# Tuning a minibinder against a bacterial thioesterase domain-containing protein

The binder covers a patch of β-strands and neighboring loops and helices on a bacterial thioesterase domain-containing protein. The surface mixes aliphatic side chains, accessible backbone groups and charged residues, and the 73-residue minibinder meets it mainly with its first and third helices. All structures here are modelled, and every effect on binding is computed from them rather than measured.

Target sequence: MDAQAKAETMLDRSMISGELPDPPIAQLLGVRVIAVLQGESQLELEAGPQHSNPMGTLHGGVLCDLADLAMGAAYASTLDRGETFTTLELKINFLRPVWKEKLFAVGKIVNRGRTVGMVECDITDSQGRLVAKATSTCLTLQKERHRNR

Starting binder: SRLKREAFAVLRAFVTTHDPAEARRIYLAFKALVLALLARPGEPDRDTIMLFRNGRNMARKYGDEEFFRRFDR

A model of the two together, with the target as the first chain:
Amino acid sequence: MDAQAKAETMLDRSMISGELPDPPIAQLLGVRVIAVLQGESQLELEAGPQHSNPMGTLHGGVLCDLADLAMGAAYASTLDRGETFTTLELKINFLRPVWKEKLFAVGKIVNRGRTVGMVECDITDSQGRLVAKATSTCLTLQKERHRNR
Amino acid sequence: SRLKREAFAVLRAFVTTHDPAEARRIYLAFKALVLALLARPGEPDRDTIMLFRNGRNMARKYGDEEFFRRFDR
């Protein structure tokens, strides 16, 4: 059998929702997915002037998007074929201001039942300092089947 | 299979390493394992697809993405 790139199209669409090439929001912000391993993810972001609030620090909403993407990728990596998910809630604590700096987000499943799971994300800077911490609750859904015609 | 288990172990090592130079060396080892998996006959399974996607993401980080692009076709 060949190693045809059809392998990428056989990958469940739910996996694609948590990975690059890219949800448009990840491309818009410059968020890169580095690794996703069953229930865990690593993402990066180069924080710069395009992400700033008027005070020159990184806008908190950017950290929310980074954390949400990391937690979603981690959760999506555990879905079976035919499953998708939605986020029910997200809470984030902003712990340290960011100016111009590389950020690292690690998403991890805390606990997953059949239908509902809890995910967390730590965002750190290049010195390993915790910039933000988030948690999220995700709901597993079944993808709608197409009628056979 | 032993090759897939090794690839997942190396991927785990990548996600837990803190040293950038060591992370790059781990990436190179991971790349070799993924290429070996893709060289096997037969269609890649879900695990091999997941490993390949991680390899492409890491390649992008290290500027090596053109090497992995030849498996997109």

Each trial is compared with the reference, the best design so far. Residues belong to the binder unless marked as the target's.

## Trial 1: N54S

N54S is predicted to be deleterious. Asn54, on helix 3, rests against target Val36 and hydrogen-bonds to its backbone. The serine variant has no reliably modelled pose, so its contacts cannot explain the loss. Asn54 stays.

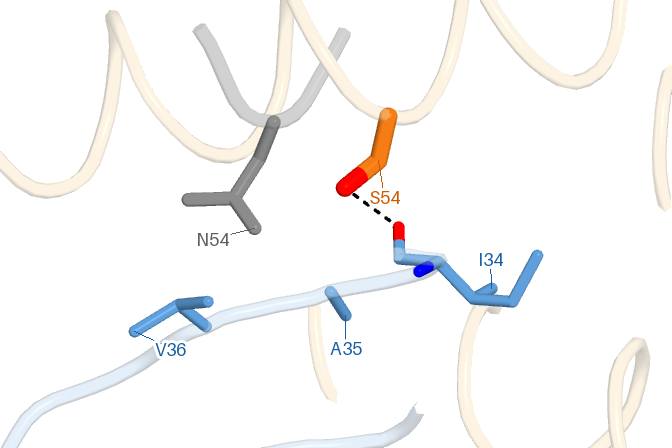
N54S near target Ile34, Ala35 and Val36, with the old side chain gray, the new one orange and target residues blue. Each close-up shows one of several predicted models, with close polar atoms joined by dashes; some don't hold up in repeat predictions, and the text doesn't count them.

## Trial 2: V15I+I49V

V15I+I49V comes out level in the prediction and is not kept. On helix 1, Ile15 retains valine's backbone hydrogen bond to target Gln42 and reaches target Ala35. Position 49, on helix 3, only grazes the target before and after. As the pose shifts, Arg60 gains a hydrogen bond to the target backbone and Arg53 loses one, possibly an even trade.

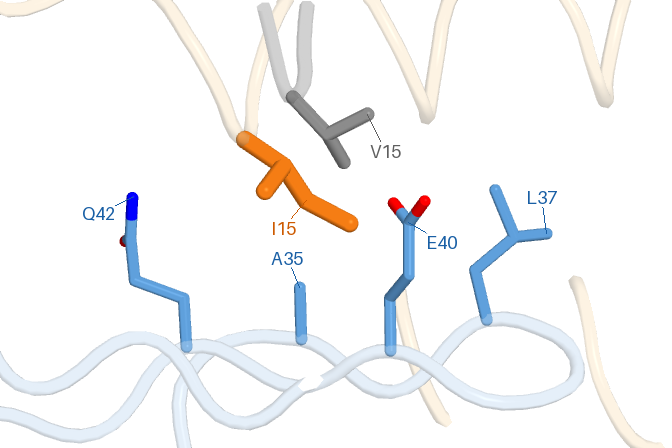
V15I beside target Ala35, Leu37, Glu40 and Gln42.

## Trial 3: E43F+R56N

E43F+R56N is predicted to be neutral, leaving the reference unchanged. Loop residue Glu43 brushes target Met10, whereas phenylalanine finds no lasting partner, and position 56 has none either way. The pose moves, but both sites appear peripheral.

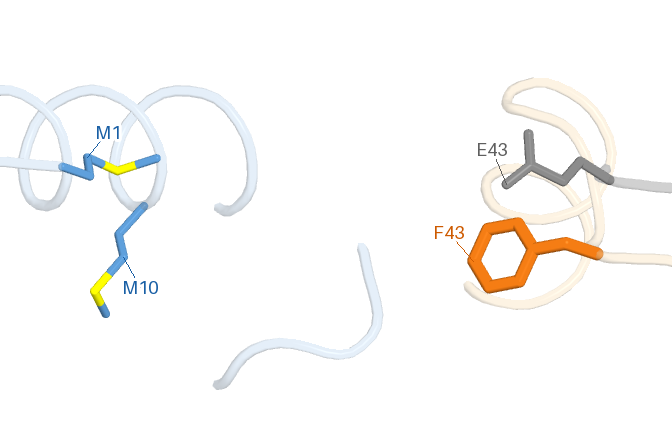
E43F with target Met1 and Met10.

## Trial 4: I49V+R53Q

I49V+R53Q makes no appreciable predicted difference and is dropped. Val49 now packs against target Met10. Gln53 trades arginine's contact with target Leu11 for target Glu19 and Leu20, while preserving the hydrogen bond to the latter's backbone. An uncharged amide apparently suffices for that bond.

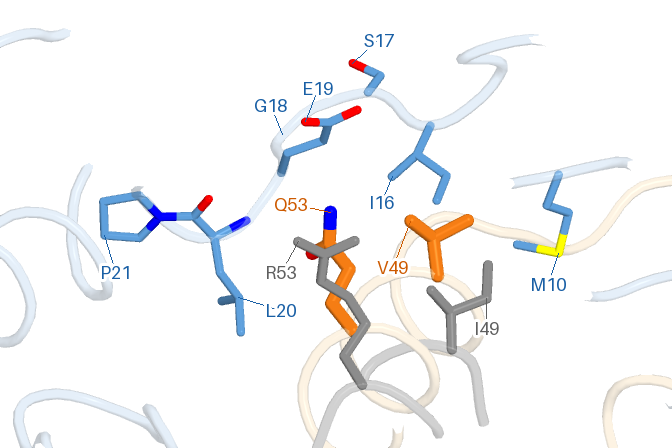
R53Q and I49V near target Met10, Glu19 and Leu20.

## Trial 5: T16H+I49V

T16H+I49V comes out ahead in the prediction and becomes the reference. His16 lightly touches target Glu40, where threonine had no steady contact, and Val49 settles against target Met10, Arg13 and Ser14. Phe52 also reaches target Met10, although Arg12 loses its salt bridge to target Glu40. Earlier pairs containing I49V were neutral, which hints at histidine, but neither mutation is tested alone.

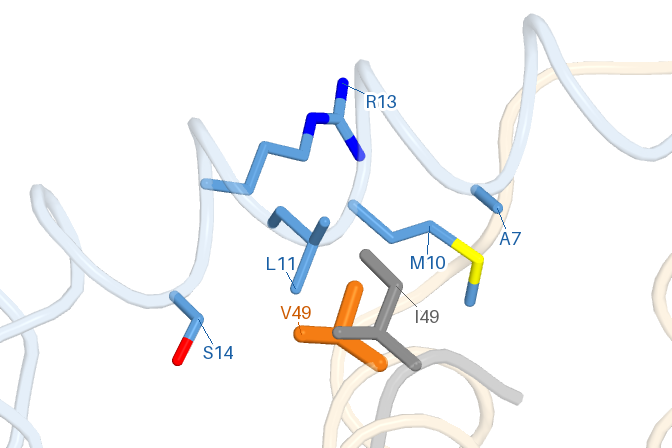
I49V among target Met10, Arg13 and Ser14.

## Trial 6: F8G

F8G falls behind in the prediction, so Phe8 stays. Its ring lies on target Leu37, and the glycine variant cannot be placed with confidence. Removing the whole side chain may both cost packing and loosen helix 1.

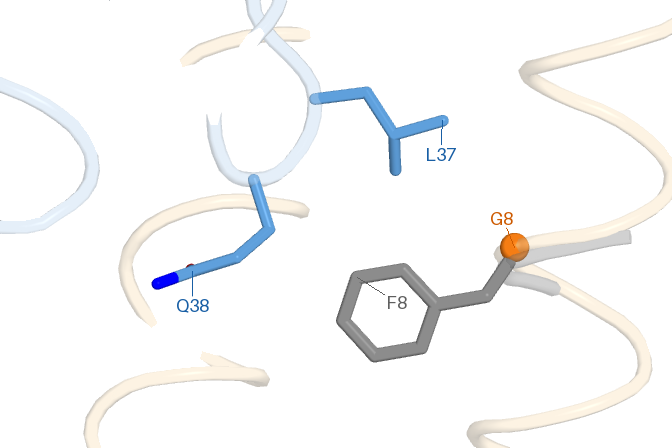
F8G beside target Leu37 and Gln38.

## Trial 7: V15I

V15I is predicted to be beneficial and is carried forward. Isoleucine keeps the backbone hydrogen bond to target Gln42 and adds packing on target Ala35 and Gln42, plausibly through its extra carbon. The pose shifts, restoring the Arg12 salt bridge and bringing His18 to target Ser126, while Leu38 and Arg40 release target Lys6. This design differs from the neutral trial 2 variant only by His16, so the background evidently matters.

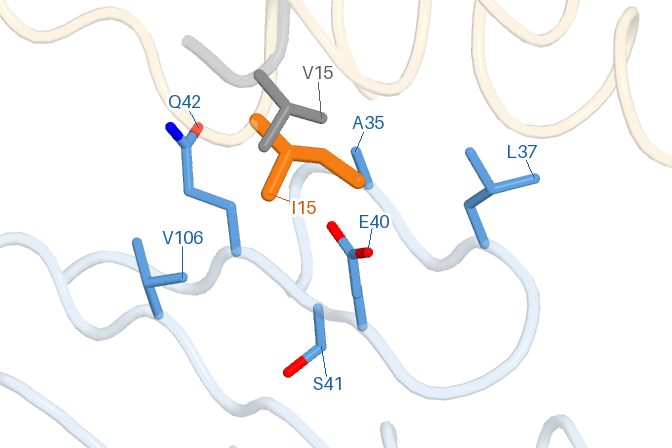
V15I with target Ala35, Gln42 and Val106.

## Trial 8: L38D+N54S

L38D+N54S comes out ahead in the prediction, and both mutations join the reference. Position 38, on helix 2, has no steady contact before or after. Ser54 retains the hydrogen bond to the target Val36 backbone and adds packing on target Ala35. In the shifted pose, Arg46 bonds to the target Leu79 backbone, and His18 leaves target Ser126. N54S alone was deleterious in trial 1, so serine's value seems to depend on Asp38 or the intervening mutations.

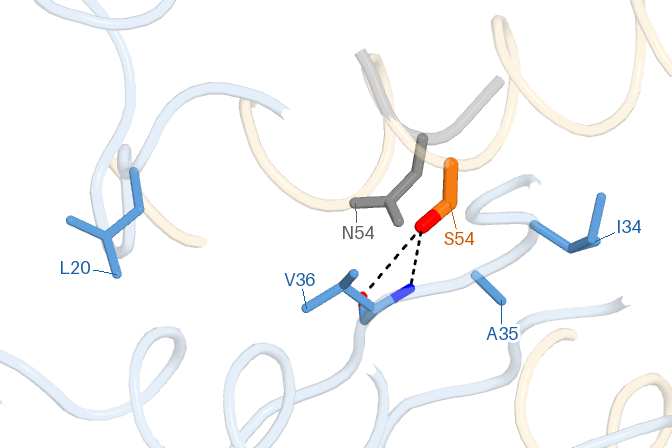
N54S near target Leu20, Ala35 and Val36.

## Trial 9: H18T

H18T is predicted to be deleterious and is discarded. His18, in a loop, leans on target Gly128, while the shorter threonine makes no stable contact. Lost reach may be responsible, though Ile15 also rearranges its packing.

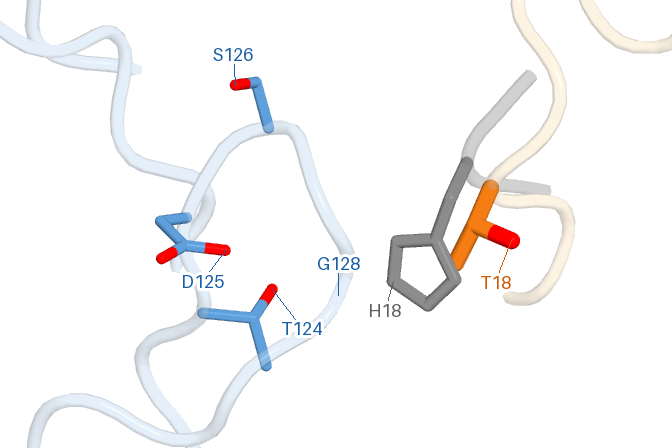
H18T beside target Thr124, Ser126 and Gly128.

## Trial 10: S54L

S54L lands far behind in the prediction, and Ser54 stays. Serine sits against target Ala35 and bonds to the target Val36 backbone, whereas leucine yields no trustworthy pose. A bulky side chain unable to hydrogen-bond probably fits poorly so close to the strand.

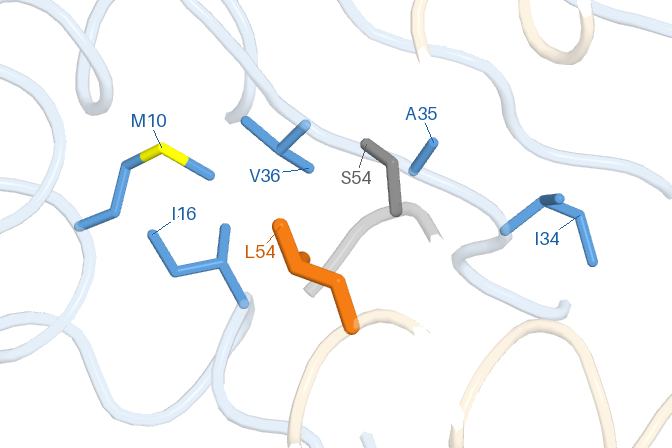
S54L with target Ile34, Ala35 and Val36.

## Trial 11: I15A+R56A

I15A+R56A is predicted to be strongly deleterious and is rejected. Ala15 still touches target Gln42 but loses the backbone hydrogen bond to it, along with packing on target Glu40. His16 also loses its bond to that glutamate. Position 56 has no steady contact either way, making I15A the likelier cause, though it is not isolated.

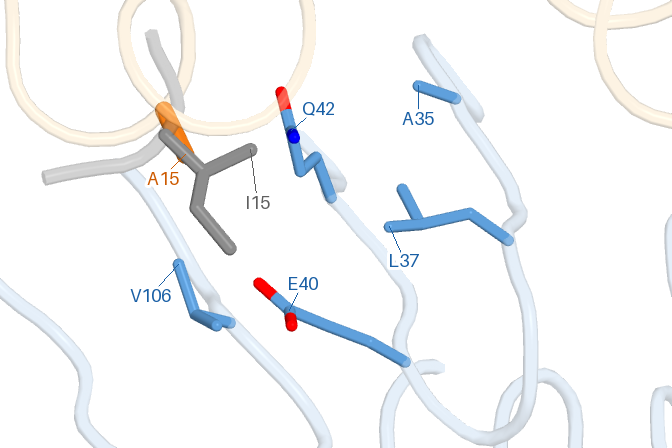
I15A among target Ala35, Glu40 and Gln42.

## Trial 12: R12V+R46G

R12V+R46G comes out far behind in the prediction, so both arginines remain. Arg12 lies on target Leu37 and pairs with target Glu40, while Arg46 touches target Ser17 and bonds to the target Leu79 backbone. The variant's pose is uncertain. Losing long hydrogen-bond donors is a plausible cause, but their shares cannot be separated.

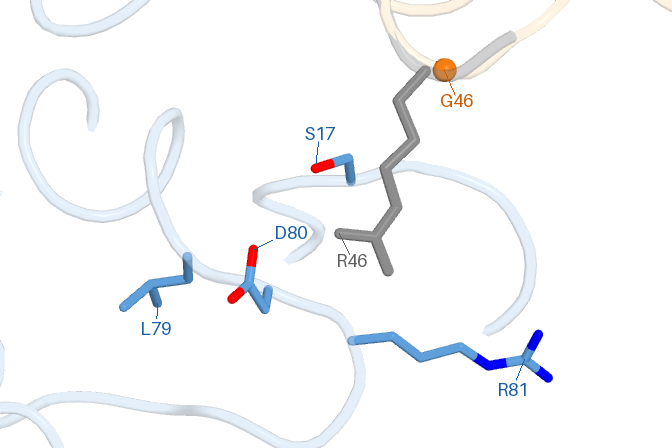
R46G, with the variant laid onto the reference pose, near target Ser17, Leu79 and Asp80.

## Trial 13: I15N+D72H

For I15N+D72H the predicted effect is strongly deleterious, and the reference holds. Asn15 hydrogen-bonds to target Glu40 but gives up isoleucine's packing and its backbone bond to target Gln42. Loop position 72 has no steady partner in either design. A new polar bond seems a poor substitute for aliphatic bulk at position 15.

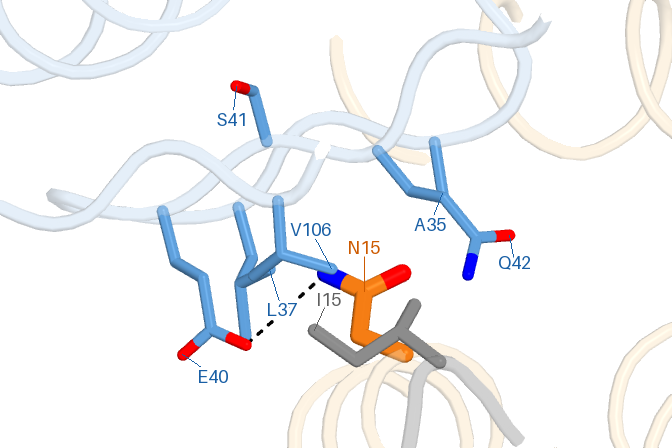
I15N beside target Glu40, Ser41 and Gln42.

## Trial 14: N57V

N57V falls far behind in the prediction and is not kept. Valine still packs on target Val33 and Ile34 but cannot reproduce asparagine's hydrogen bond to the target Val33 backbone. The pose shifts, and His18 and Arg46 lose contacts. Both the missing amide and valine's poor fit in helices may contribute.

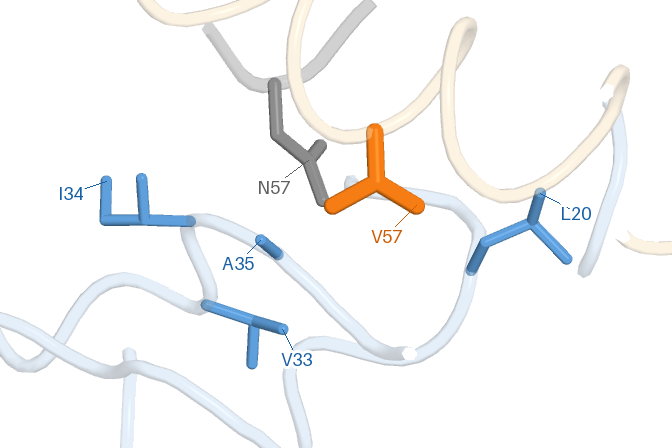
N57V against target Val33 and Ile34.

## Trial 15: F8A+S54N

F8A+S54N is predicted to be neutral, so the reference stands. Ala8 keeps contact with target Leu37 but not Gln38, and Asn54 keeps the bond to target Val36 without serine's packing on target Ala35. The aromatic ring appears dispensable in this pairing. Asn57 also loses its bond to target Val33, suggesting that this bond alone does not explain trial 14.

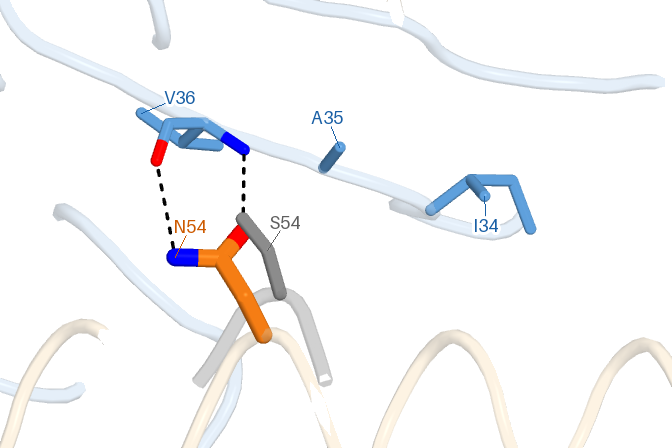
S54N near target Ile34, Ala35 and Val36.

## Trial 16: L11G+G55A

L11G+G55A is predicted to be beneficial and becomes the reference. Leu11 packs on target Ala35 and Leu37, while glycine only skims the latter. Ile15 gains target Ala35 and Ser41, and Arg12 now packs on target Glu40 without a salt bridge. Position 55 has no steady contact either way. Removing leucine may let helix 1 settle, and alanine may stabilize helix 3, but neither effect is isolated.

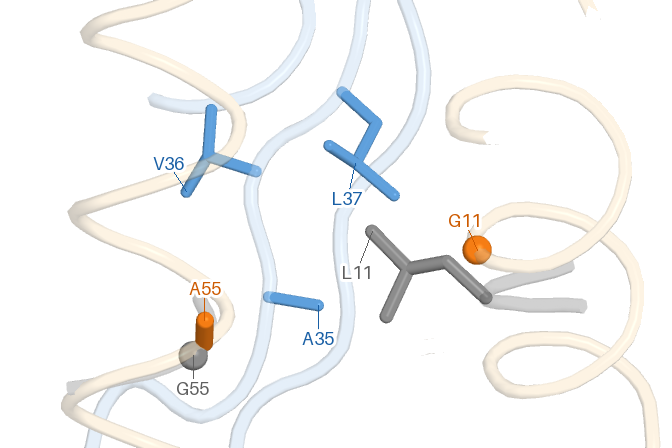
L11G and G55A with target Ala35, Val36 and Leu37.

## Trial 17: H18T+R53Q

H18T+R53Q roughly ties the reference in the prediction and is not adopted. Thr18 loses target Gly128, and Gln53 keeps target Glu19 but not Leu20. The returning salt bridge between Arg12 and target Glu40 may compensate, so the cost of H18T in trial 9 seems to depend on context.

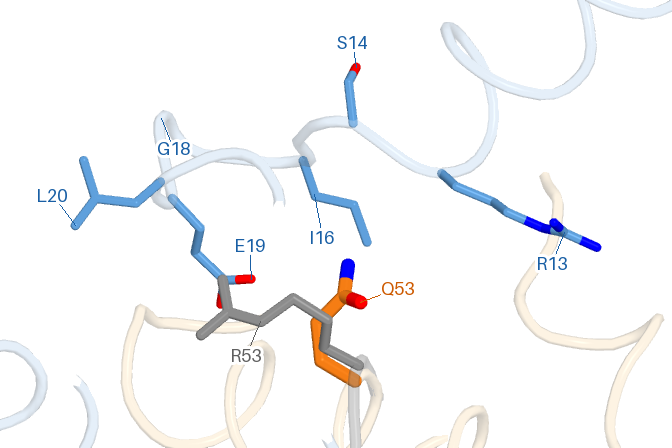
R53Q beside target Glu19 and Leu20.

## Trial 18: F8Q+D38L

F8Q+D38L comes out behind in the prediction and is dropped. Gln8 replaces packing on target Leu37 and Gln38 with a hydrogen bond to the latter's backbone, and Leu38 reaches target Ala7, which aspartate did not. Arg12 gains contacts in the shifted pose, but Phe14 leaves target Ile34 and Ile15 loses its bond to target Gln42. Those losses may outweigh the gains.

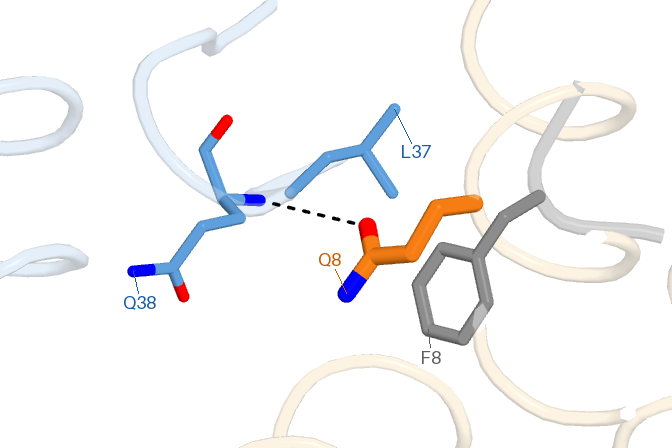
F8Q with target Leu37 and Gln38.

## What this target wants

The best design comes from trial 16. It carries L11G+V15I+T16H+L38D+I49V+N54S+G55A and is far ahead of the start in the prediction, with a confidently modelled interface.

Final binder: SRLKREAFAVGRAFIHTHDPAEARRIYLAFKALVLALDARPGEPDRDTVMLFRSARNMARKYGDEEFFRRFDR

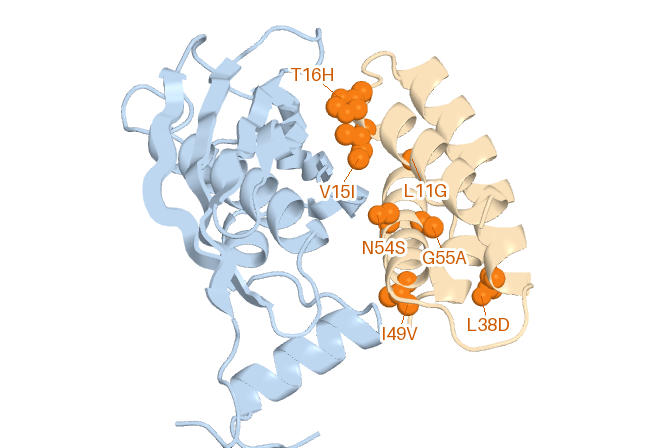
The final complex, with the target pale blue, the binder pale orange and side chains that differ from the start as orange spheres.

On helix 1, the predictions favor isoleucine at position 15, covering target Ala35, Leu37, Glu40 to Gln42 and Val106. Around it, Phe8 and Phe14 cover target Leu37 and Ile34 respectively, Arg12 and His16 meet target Glu40, and loop residue His18 reaches target Gly128.

On helix 3, they favor polar side chains that bond to the target backbone: Arg46 to target Leu79, serine or asparagine at 54 to target Val36, and Asn57 to target Val33. Met50 adds packing on target Val36 to Gln38, and Lys61 pairs with target Glu44, though neither is varied. Position 53 appears to accept arginine or glutamine.

The predictions disfavor leucine at 54, valine at 57, glycine at 8 and losing Arg12 and Arg46 together, and probably a tiny or polar residue at 15. Because the same mutation can fare differently as the design changes, each is best judged in the background that will carry it.